Student: What are the target and the starting design, and how do they fit together?

Tutor: The target is a reverse transcriptase zinc-binding domain-containing protein from Coluteocarpeae: MRGRLATRDRLLSWGLNVPVNCLLCNAIPESANHLLTECVFSSEIWSRLFHHQIFTLPTLIDEIVLWCYSISGNSKLNTISMLLVHATVYFLWKERNARLHSSVAKTTDAIIKEIHLLIRAKLFGLDRSLLNQTRLATSSSSSSALSQQDSFLSNWFAYFQV

The starting design is an 89-residue minibinder: MEEMVKYILKEFMGVPDKDVEKVIEEVKKNSGIVKEIIEEKNYEKKEEIYEKIENPEFKKLLEGIAKKNDLGEAGPFFILDFVYMFLSQ

The two are predicted to dock like this:
């Protein structure tokens, strides 16, 4: 099975060599920091996703991951930011690999749209779970009406939707 | 960085928890070979180096992850590249 991956004819159809430069910008040799944060392609995506003025996005990948745990005292906002950071890393890596083995290249707009769709779907699921828990627990008091309106999707629209 | 790699493998690539730990362990165990794969620019030579990885269950796991995620025929190399790149940070 795997010997078919090594056949000369299949490898020639892809080109014989992996490019040295970053496949997203074609200007700078690839590294983890370049791919994820320094690249003009990646930098545009990060800035558009975390456009709200409450975000002060670090410039090093190690710092971005740690930063998302401590953005604010709002646990839903922190959860959304963590999901968004990991999704962005995944989609950047996925696009880099797609460019390596095919001619199709997505724009920053297309990638941002895909990330938004994925994240909104995940947040909808989290809100459905929260609603089910609330429905099972609520029958007695008008405790915080604001807490029942505070949802993952409402935080998404407040801080991430353009 | 290792926790980020595990999260992405699990949450976005659909890898079960036990297999996530296996991937991390095997990349660390074979780090010299994996580095050679990444640094080699010729796909025929990449495949020759890849065959130096002795654990057939690990190679089968990489191929399964690649297929599930539509990474193409070079998918095992892309997974190794991803994991090694971020573990070495």
């Amino acid at each position: 099975m795997r010997g078919r991956l090594a056949t000369r004819d299949r490898l020639l159809s892809w080109g014989l060599n992996v490019p040295v430069n970053c496949l997203l910008c074609n200007a700078i040799p690839e590294s983890a920091n370049h791919l994820l944060t320094e690249c003009v392609f990646s930098s545009e995506i990060w800035s558009r996703l975390f456009h709200h003025q409450i975000f002060t996005l670090p410039t090093l990948i190690d710092e971005i991951v740690l930063w998302c745990y401590s953005i604010s005292g709002n646990s839903k906002l922190n959860t959304i930011s963590m999901l968004l950071v990991h999704a962005t890393v995944y989609f950047l890596w996925k696009e880099r690999n797609a460019r390596l083995h095919s001619s199709v290249a997505k724009t920053t707009d297309a990638i941002i749209k895909e990330i938004h769709l994925l994240i909104r779907a995940k947040l909808f699921g989290l809100d459905r779970s929260l609603l089910n828990q609330t429905r099972l627990a609520t029958s007695s008091s008008s405790s915080s009406a604001l807490s029942q309106q505070d949802s993952f999707l409402s935080n998404w629209f407040a801080y991430f939707q353009v | 960085m290792e926790e980020m790699v595990k999260y992405i493998l699990k949450e976005f690539m659909g890898v079960p928890d036990k297999d996530v730990e296996k991937v991390i362990e095997e990349v660390k165990k074979n780090s010299g070979i994996v580095k050679e794969i990444i640094e080699e620019k010729n796909y025929e030579k990449k495949e020759e180096i890849y065959e130096k990885i002795e654990n057939p269950e690990f190679k089968k796991l990489l191929e399964g992850i690649a297929k599930k995620n539509d990474l193409g025929e070079a998918g095992p190399f892309f997974i190794l590249d991803f994991v090694y790149m971020f573990l070495s940070q």

All structures here are predictions, and the outcomes come from scoring them, not from measurement. The binder's first helix lays Met4, Tyr7, Ile8, Phe12 and Met13 across a target surface that includes His86, Val89 and Tyr90, while its Glu11 forms a salt bridge with target Lys122. Its fifth helix follows the target's Trp93, Arg96, Asn97 and His101 and reaches Ala32 and Leu36.

Student: How does Tyr43→Leu + Phe82→Leu fare?

Tutor: It is a large predicted loss. Binder Tyr43 lies against target Val18, with a backbone hydrogen bond to Leu16, and binder Phe82 rests on Trp93. With both rings replaced, the binder cannot be placed reliably. Smaller side chains may leave gaps, but either change could be responsible.

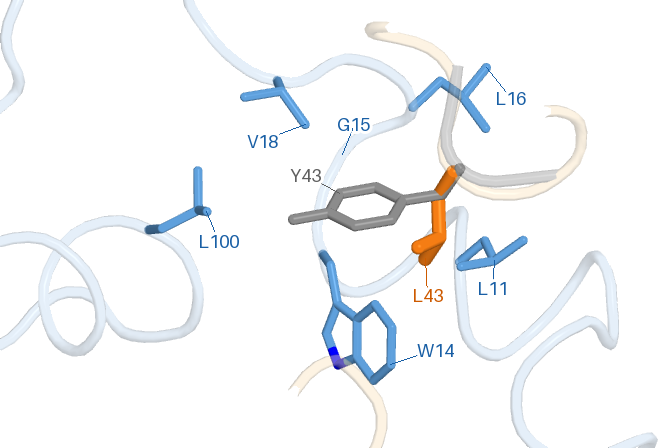
Tyr43→Leu, overlaid on the earlier pose near target Leu16 and Val18, with the old side chain gray, the new one orange and the target's residues blue. Each close-up shows one of several predicted models, with close polar atoms joined by dashes; only those that persist from model to model count as bonds in the text.

Student: What about Phe12→Met + Met85→Ile?

Tutor: The modelled interface improves, making this the best design so far. In the first helix, Met12 keeps the phenylalanine's contacts with target His86, Ala87, Tyr90 and Lys122, though not Leu118. In the fifth, position 85 trades target Ala32 for Trp93. The binder shifts, losing backbone hydrogen bonds to Leu16 and Val18 but bringing its Leu71 against Lys94. Flexible methionine and compact isoleucine may both fit well; their contributions cannot be separated.

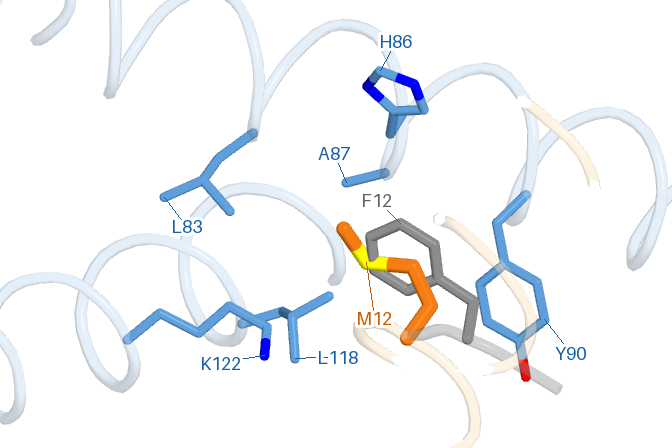
Phe12→Met beside target His86, Ala87, Tyr90 and Lys122.

Student: And Glu11→Asp + Lys46→Arg?

Tutor: Predicted affinity decreases sharply, and no dependable pose emerges. Binder Glu11 makes a backbone hydrogen bond with target Lys122, whereas Lys46, in the third helix, has no consistent contact by now. Both charges are preserved, so side-chain length or shape may matter, but the contacts don't settle the cause.

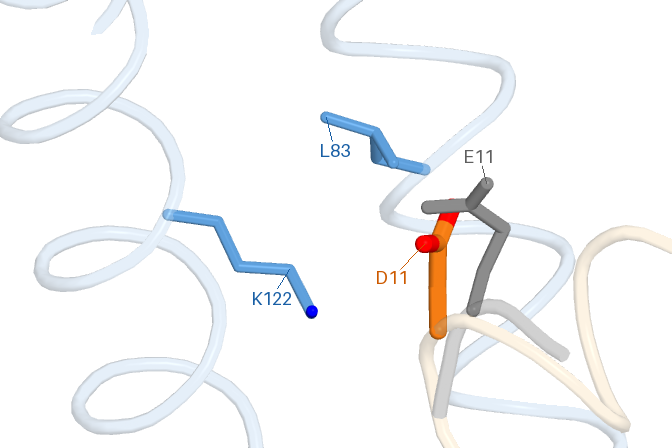
Glu11→Asp near target Leu83 and Lys122.

Student: What does Ile38→Val do?

Tutor: It is inferior by the score. This position in the binder's second helix has no lasting target contact with either residue. Yet the pose moves: binder Leu71 leaves target Lys94, and Phe78 exchanges Tyr90 and Lys94 for His101. Removing a methyl group may alter the binder's internal packing.

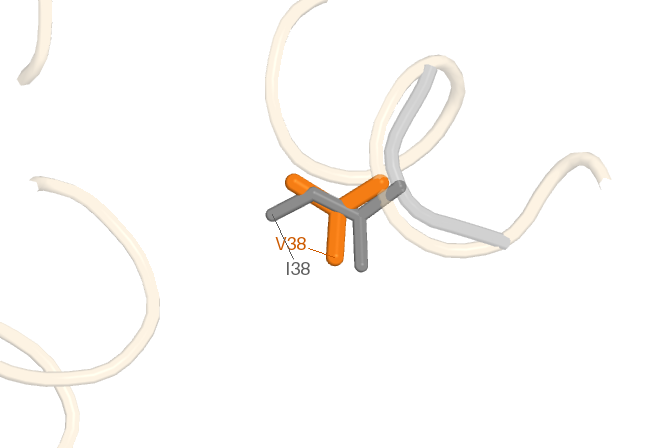
Ile38→Val, with the old binder overlaid on the new pose and no target residue close enough to draw.

Student: How about Ile38→Val + Asp81→Glu?

Tutor: That pair is a predicted gain, and both changes carry forward. Since Val38 alone scores worse, the glutamate appears responsible, at least in this combination. Its own contacts don't explain why: binder Asp81 touches target Trp93 and forms a salt bridge with Arg96, while Glu81 only grazes them. The benefit may come from the shifted pose, which sets binder Met4 against Val65 and Tyr7 against Met82.

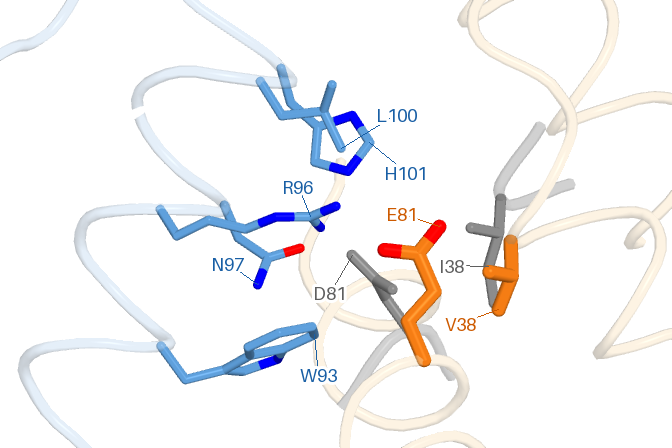
Asp81→Glu + Ile38→Val, with target Trp93, Arg96, Asn97 and His101.

Student: What happens with Leu71→Gln + Phe86→Asp?

Tutor: The modelled interface deteriorates badly. Leu71, in a binder loop, lies against target Lys94, and Phe86, in the fifth helix, covers Leu36 and Trp93. The variant has no trustworthy pose. Both changes put polar groups where nonpolar ones make contact, and a charge beside Leu36 could be especially costly, though neither change is isolated.

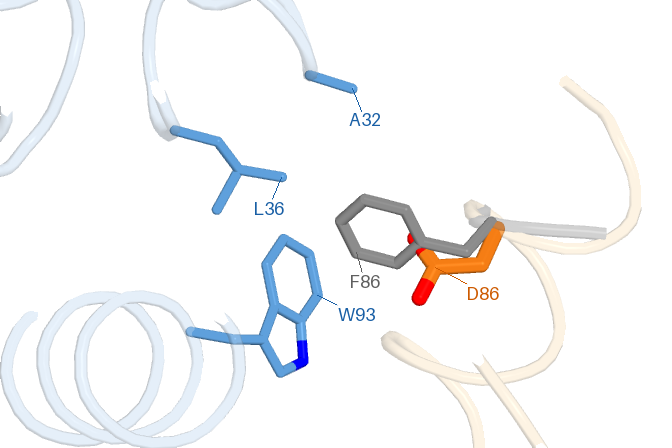
Phe86→Asp, overlaid on the earlier pose near target Ala32, Leu36 and Trp93.

Student: And Met1→Thr, at the start of the chain?

Tutor: It is predicted to impair binding severely. Binder Met1 sits against target Ile61 and Asp62, but threonine only brushes Asp62, and the pose shifts. A long nonpolar side chain seems necessary to reach Ile61, so even a terminal residue can matter.

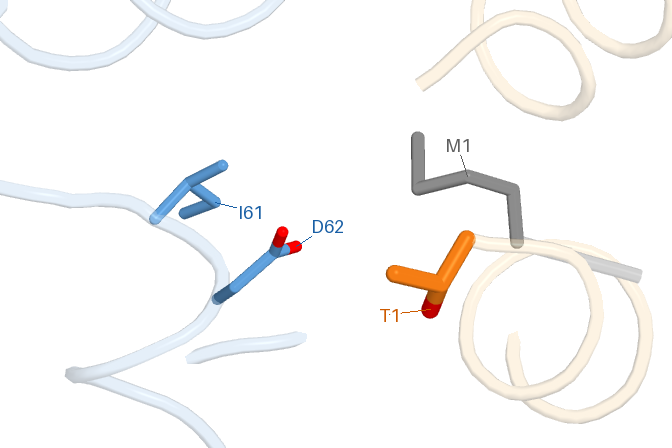
Met1→Thr beside target Ile61 and Asp62.

Student: Where does Tyr7→Ile + Met12→Leu land?

Tutor: It is about level by the score, so neither change is kept. Binder Ile7 retains target Met82 and His86, and Leu12 retains His86, Ala87 and Tyr90. Both lose Leu83, and Leu12 also loses Lys122. Preserving the central nonpolar packing may suffice, or the two effects may offset each other.

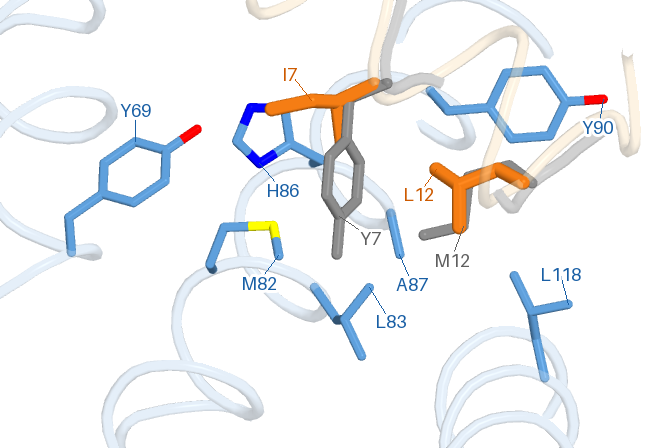
Met12→Leu + Tyr7→Ile near target Met82, Leu83, His86 and Tyr90.

Student: What about Leu71→Met?

Tutor: Predicted affinity decreases greatly. The binder's leucine leans on target Lys94, whereas methionine merely skims Tyr90. As the pose shifts, binder Phe78 leaves Trp93 and Lys94 for His101. Both residues are hydrophobic, so leucine's branched shape may be what positions this loop and the following helix.

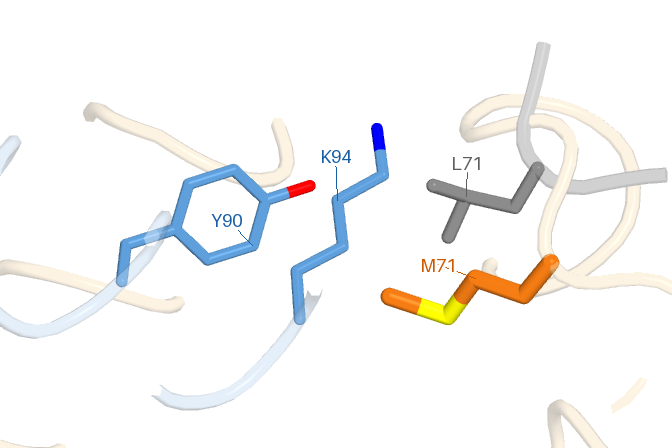
Leu71→Met near target Tyr90 and Lys94.

Student: How does Glu81→Arg + Gln89→Ile compare?

Tutor: It is far inferior by the score, and its placement is uncertain. Binder Glu81 lies near target Arg96, and the terminal Gln89 only lightly touches Ala32. An arginine facing another arginine could cause repulsion, although Ile89 may share the blame.

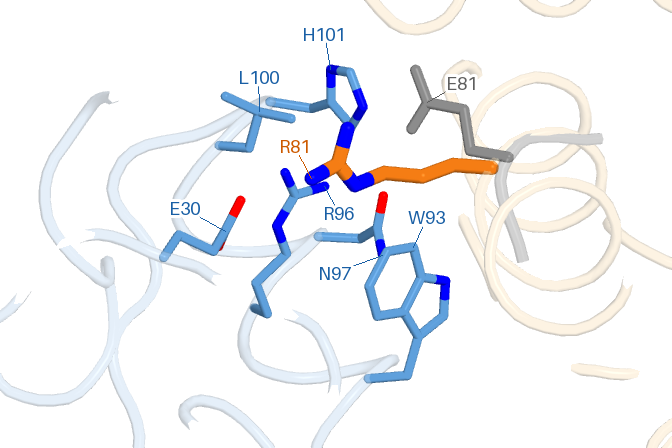
Glu81→Arg, overlaid on the earlier pose near target Trp93, Arg96 and Asn97.

Student: And Tyr7→Pro + Glu11→Met?

Tutor: This is a predicted loss. Binder Pro7 keeps target His86 but gives up Met82 and Leu83. Met11 reaches Leu83 and retains the backbone hydrogen bond with Lys122, but cannot form glutamate's salt bridge. The missing charge could account for the result, as could proline's tendency to distort a helix.

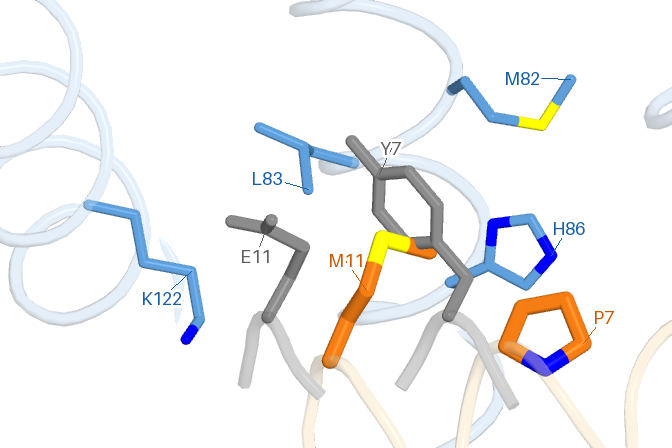
Tyr7→Pro + Glu11→Met beside target Met82, Leu83, His86 and Lys122.

Student: What does Tyr7→Thr give?

Tutor: Predicted affinity increases, and it becomes the best design so far. Like proline, binder Thr7 keeps only target His86, so losing Met82 and Leu83 need not hurt. In the adjusted pose, binder Lys41 meets Val20 and Phe86 meets Ala32, while Leu71 leaves Lys94. A smaller side chain may let the binder settle better without proline's backbone constraints.

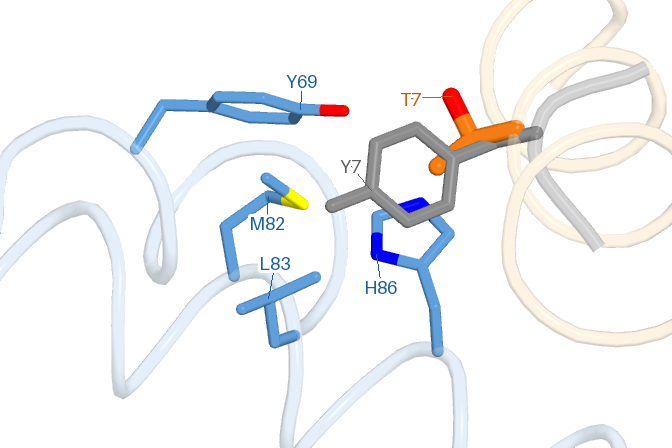
Tyr7→Thr near target Met82, Leu83 and His86.

Student: What about Met12→Leu + Glu81→Asp?

Tutor: The predicted loss is large, and no reliable pose remains. Beforehand, binder Met12 covers target Leu83, His86, Ala87 and Tyr90, and Glu81 grazes Trp93, Arg96 and Asn97. Leu12 is tolerated alongside Ile7, and Asp81 scores worse than glutamate when Val38 is present, so suspicion falls on the shorter acid. Still, Leu12 might behave differently beside Thr7.

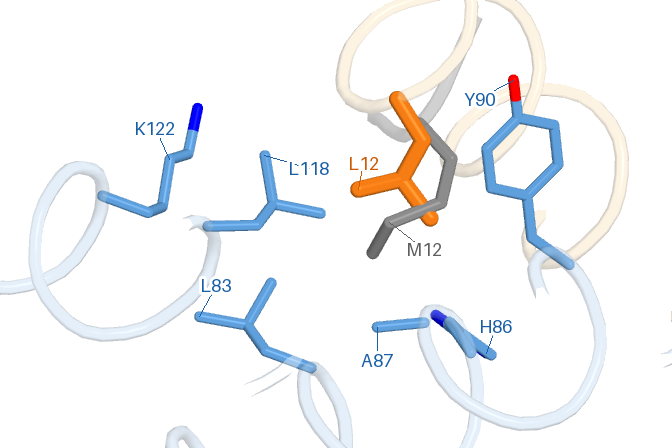
Met12→Leu beside target Leu83, His86, Ala87 and Tyr90.

Student: How does Ile8→Thr turn out?

Tutor: The modelled interface deteriorates markedly. In the binder's first helix, Ile8 nestles among target His86, Val89 and Tyr90, but threonine holds only Tyr90. Although similarly branched, it is smaller and polar, and probably fills this hydrophobic site poorly.

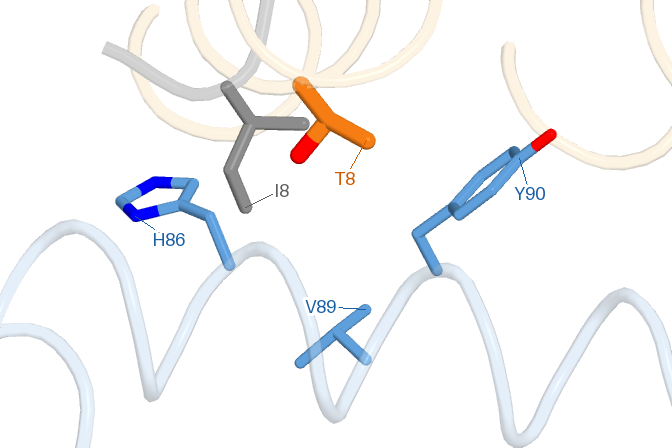
Ile8→Thr beside target His86, Val89 and Tyr90.

Student: And Phe78→Asp?

Tutor: It is predicted to improve binding, and it carries forward. Binder Phe78 touches target Tyr90, Trp93, Lys94 and Asn97. Aspartate keeps Trp93 and Asn97 and adds a hydrogen bond to His101. The pose shifts: binder Asn69 hydrogen-bonds to Tyr90, and Met13 and Leu71 reach Trp93 as Ile85 and Phe86 leave it. A small polar group seems to suit Asn97 and His101, and removing the ring may make room for neighbours.

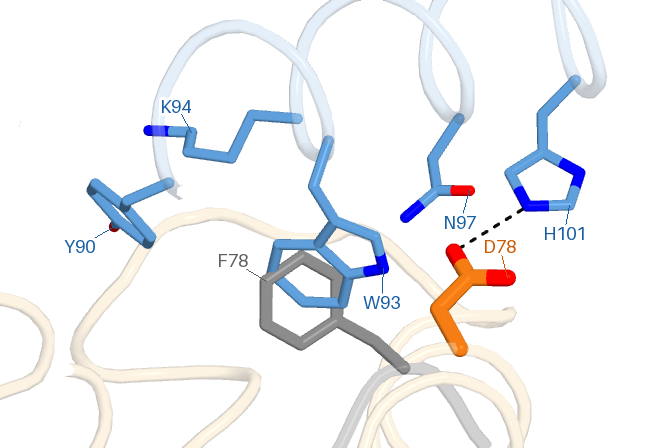
Phe78→Asp near target Trp93, Asn97 and His101.

Student: What comes of Met4→Gln + Asn42→Asp?

Tutor: Predicted affinity decreases. Binder Met4 lies against target Val65, His86 and Val89. Glutamine keeps Val65 and hydrogen-bonds to His86, but loses Val89. Loop position 42 has no stable target contact either way. The hydrogen bond may not repay the lost nonpolar packing, though an indirect effect of Asp42 is possible.

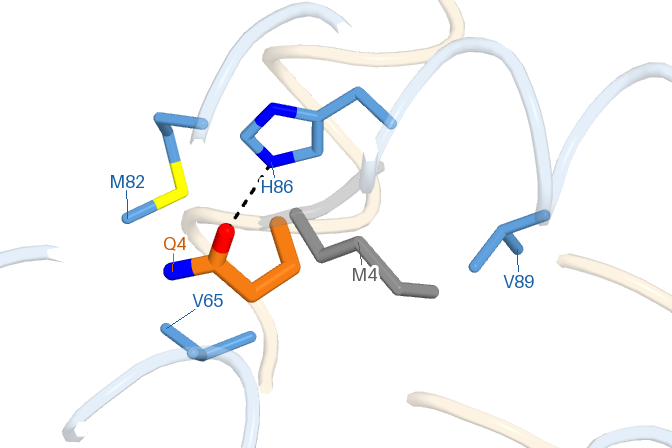
Met4→Gln beside target Val65, His86 and Val89.

Student: And Asp78→Met + Phe86→Arg?

Tutor: That variant is much inferior by the score. Binder Met78 still touches target Trp93 and Asn97 but loses the hydrogen bond to His101. Arg86 hardly reaches Leu36, where phenylalanine covers both it and Ala32. Each change plausibly mismatches its surroundings, one nonpolar at a polar site and the other charged at a nonpolar one.

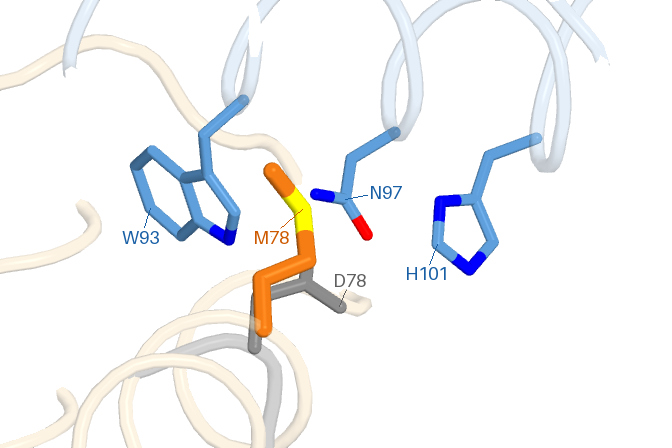
Asp78→Met near target Trp93, Asn97 and His101.

Student: Which design is best overall?

Tutor: The one carrying Tyr7→Thr + Phe12→Met + Ile38→Val + Phe78→Asp + Asp81→Glu + Met85→Ile. It is far superior to the start by the score, and its interface is predicted with confidence: MEEMVKTILKEMMGVPDKDVEKVIEEVKKNSGIVKEIVEEKNYEKKEEIYEKIENPEFKKLLEGIAKKNDLGEAGPFDILEFVYIFLSQ

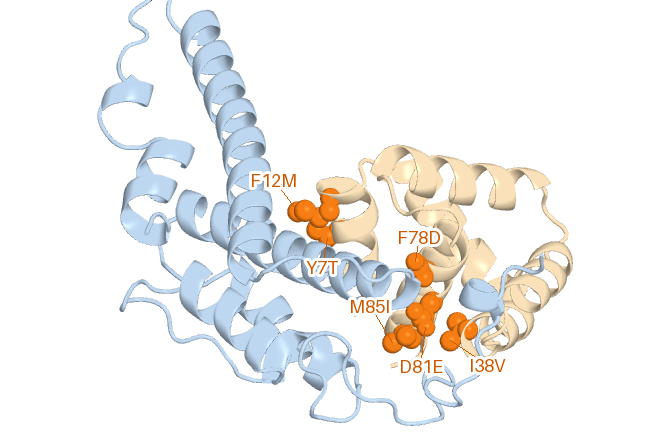
The whole final complex, with the target pale blue, the binder pale orange and side chains that differ from the start as orange spheres.

Student: So what does this target want from a binder?

Tutor: The predictions favor nonpolar side chains in and around the first helix: Met1 reaching target Ile61, and Met4, Ile8, Met12 and Met13 covering the surface from Val65 through His86, Val89 and Tyr90 to Trp93. Position 7 does well with a small threonine, and Glu11 supplies a salt bridge to Lys122.

Further along the binder, they favor branched Leu71 by target Trp93 and Lys94, aromatic Phe82 on Trp93, and Phe86 over Ala32 and Leu36. The polar edge suits acids: Asp78 hydrogen-bonded to His101, and Glu81, which in the final design forms a salt bridge with Arg96.

The clearest things to avoid are threonine at binder positions 1 and 8 and methionine at 71. Paired changes also warn, less certainly, against polarity at 4, proline at 7, charge at 86, a positive charge at 81, and shortening either glutamate. Even conservative changes away from the interface can move the predicted pose, so each needs judging alongside the others.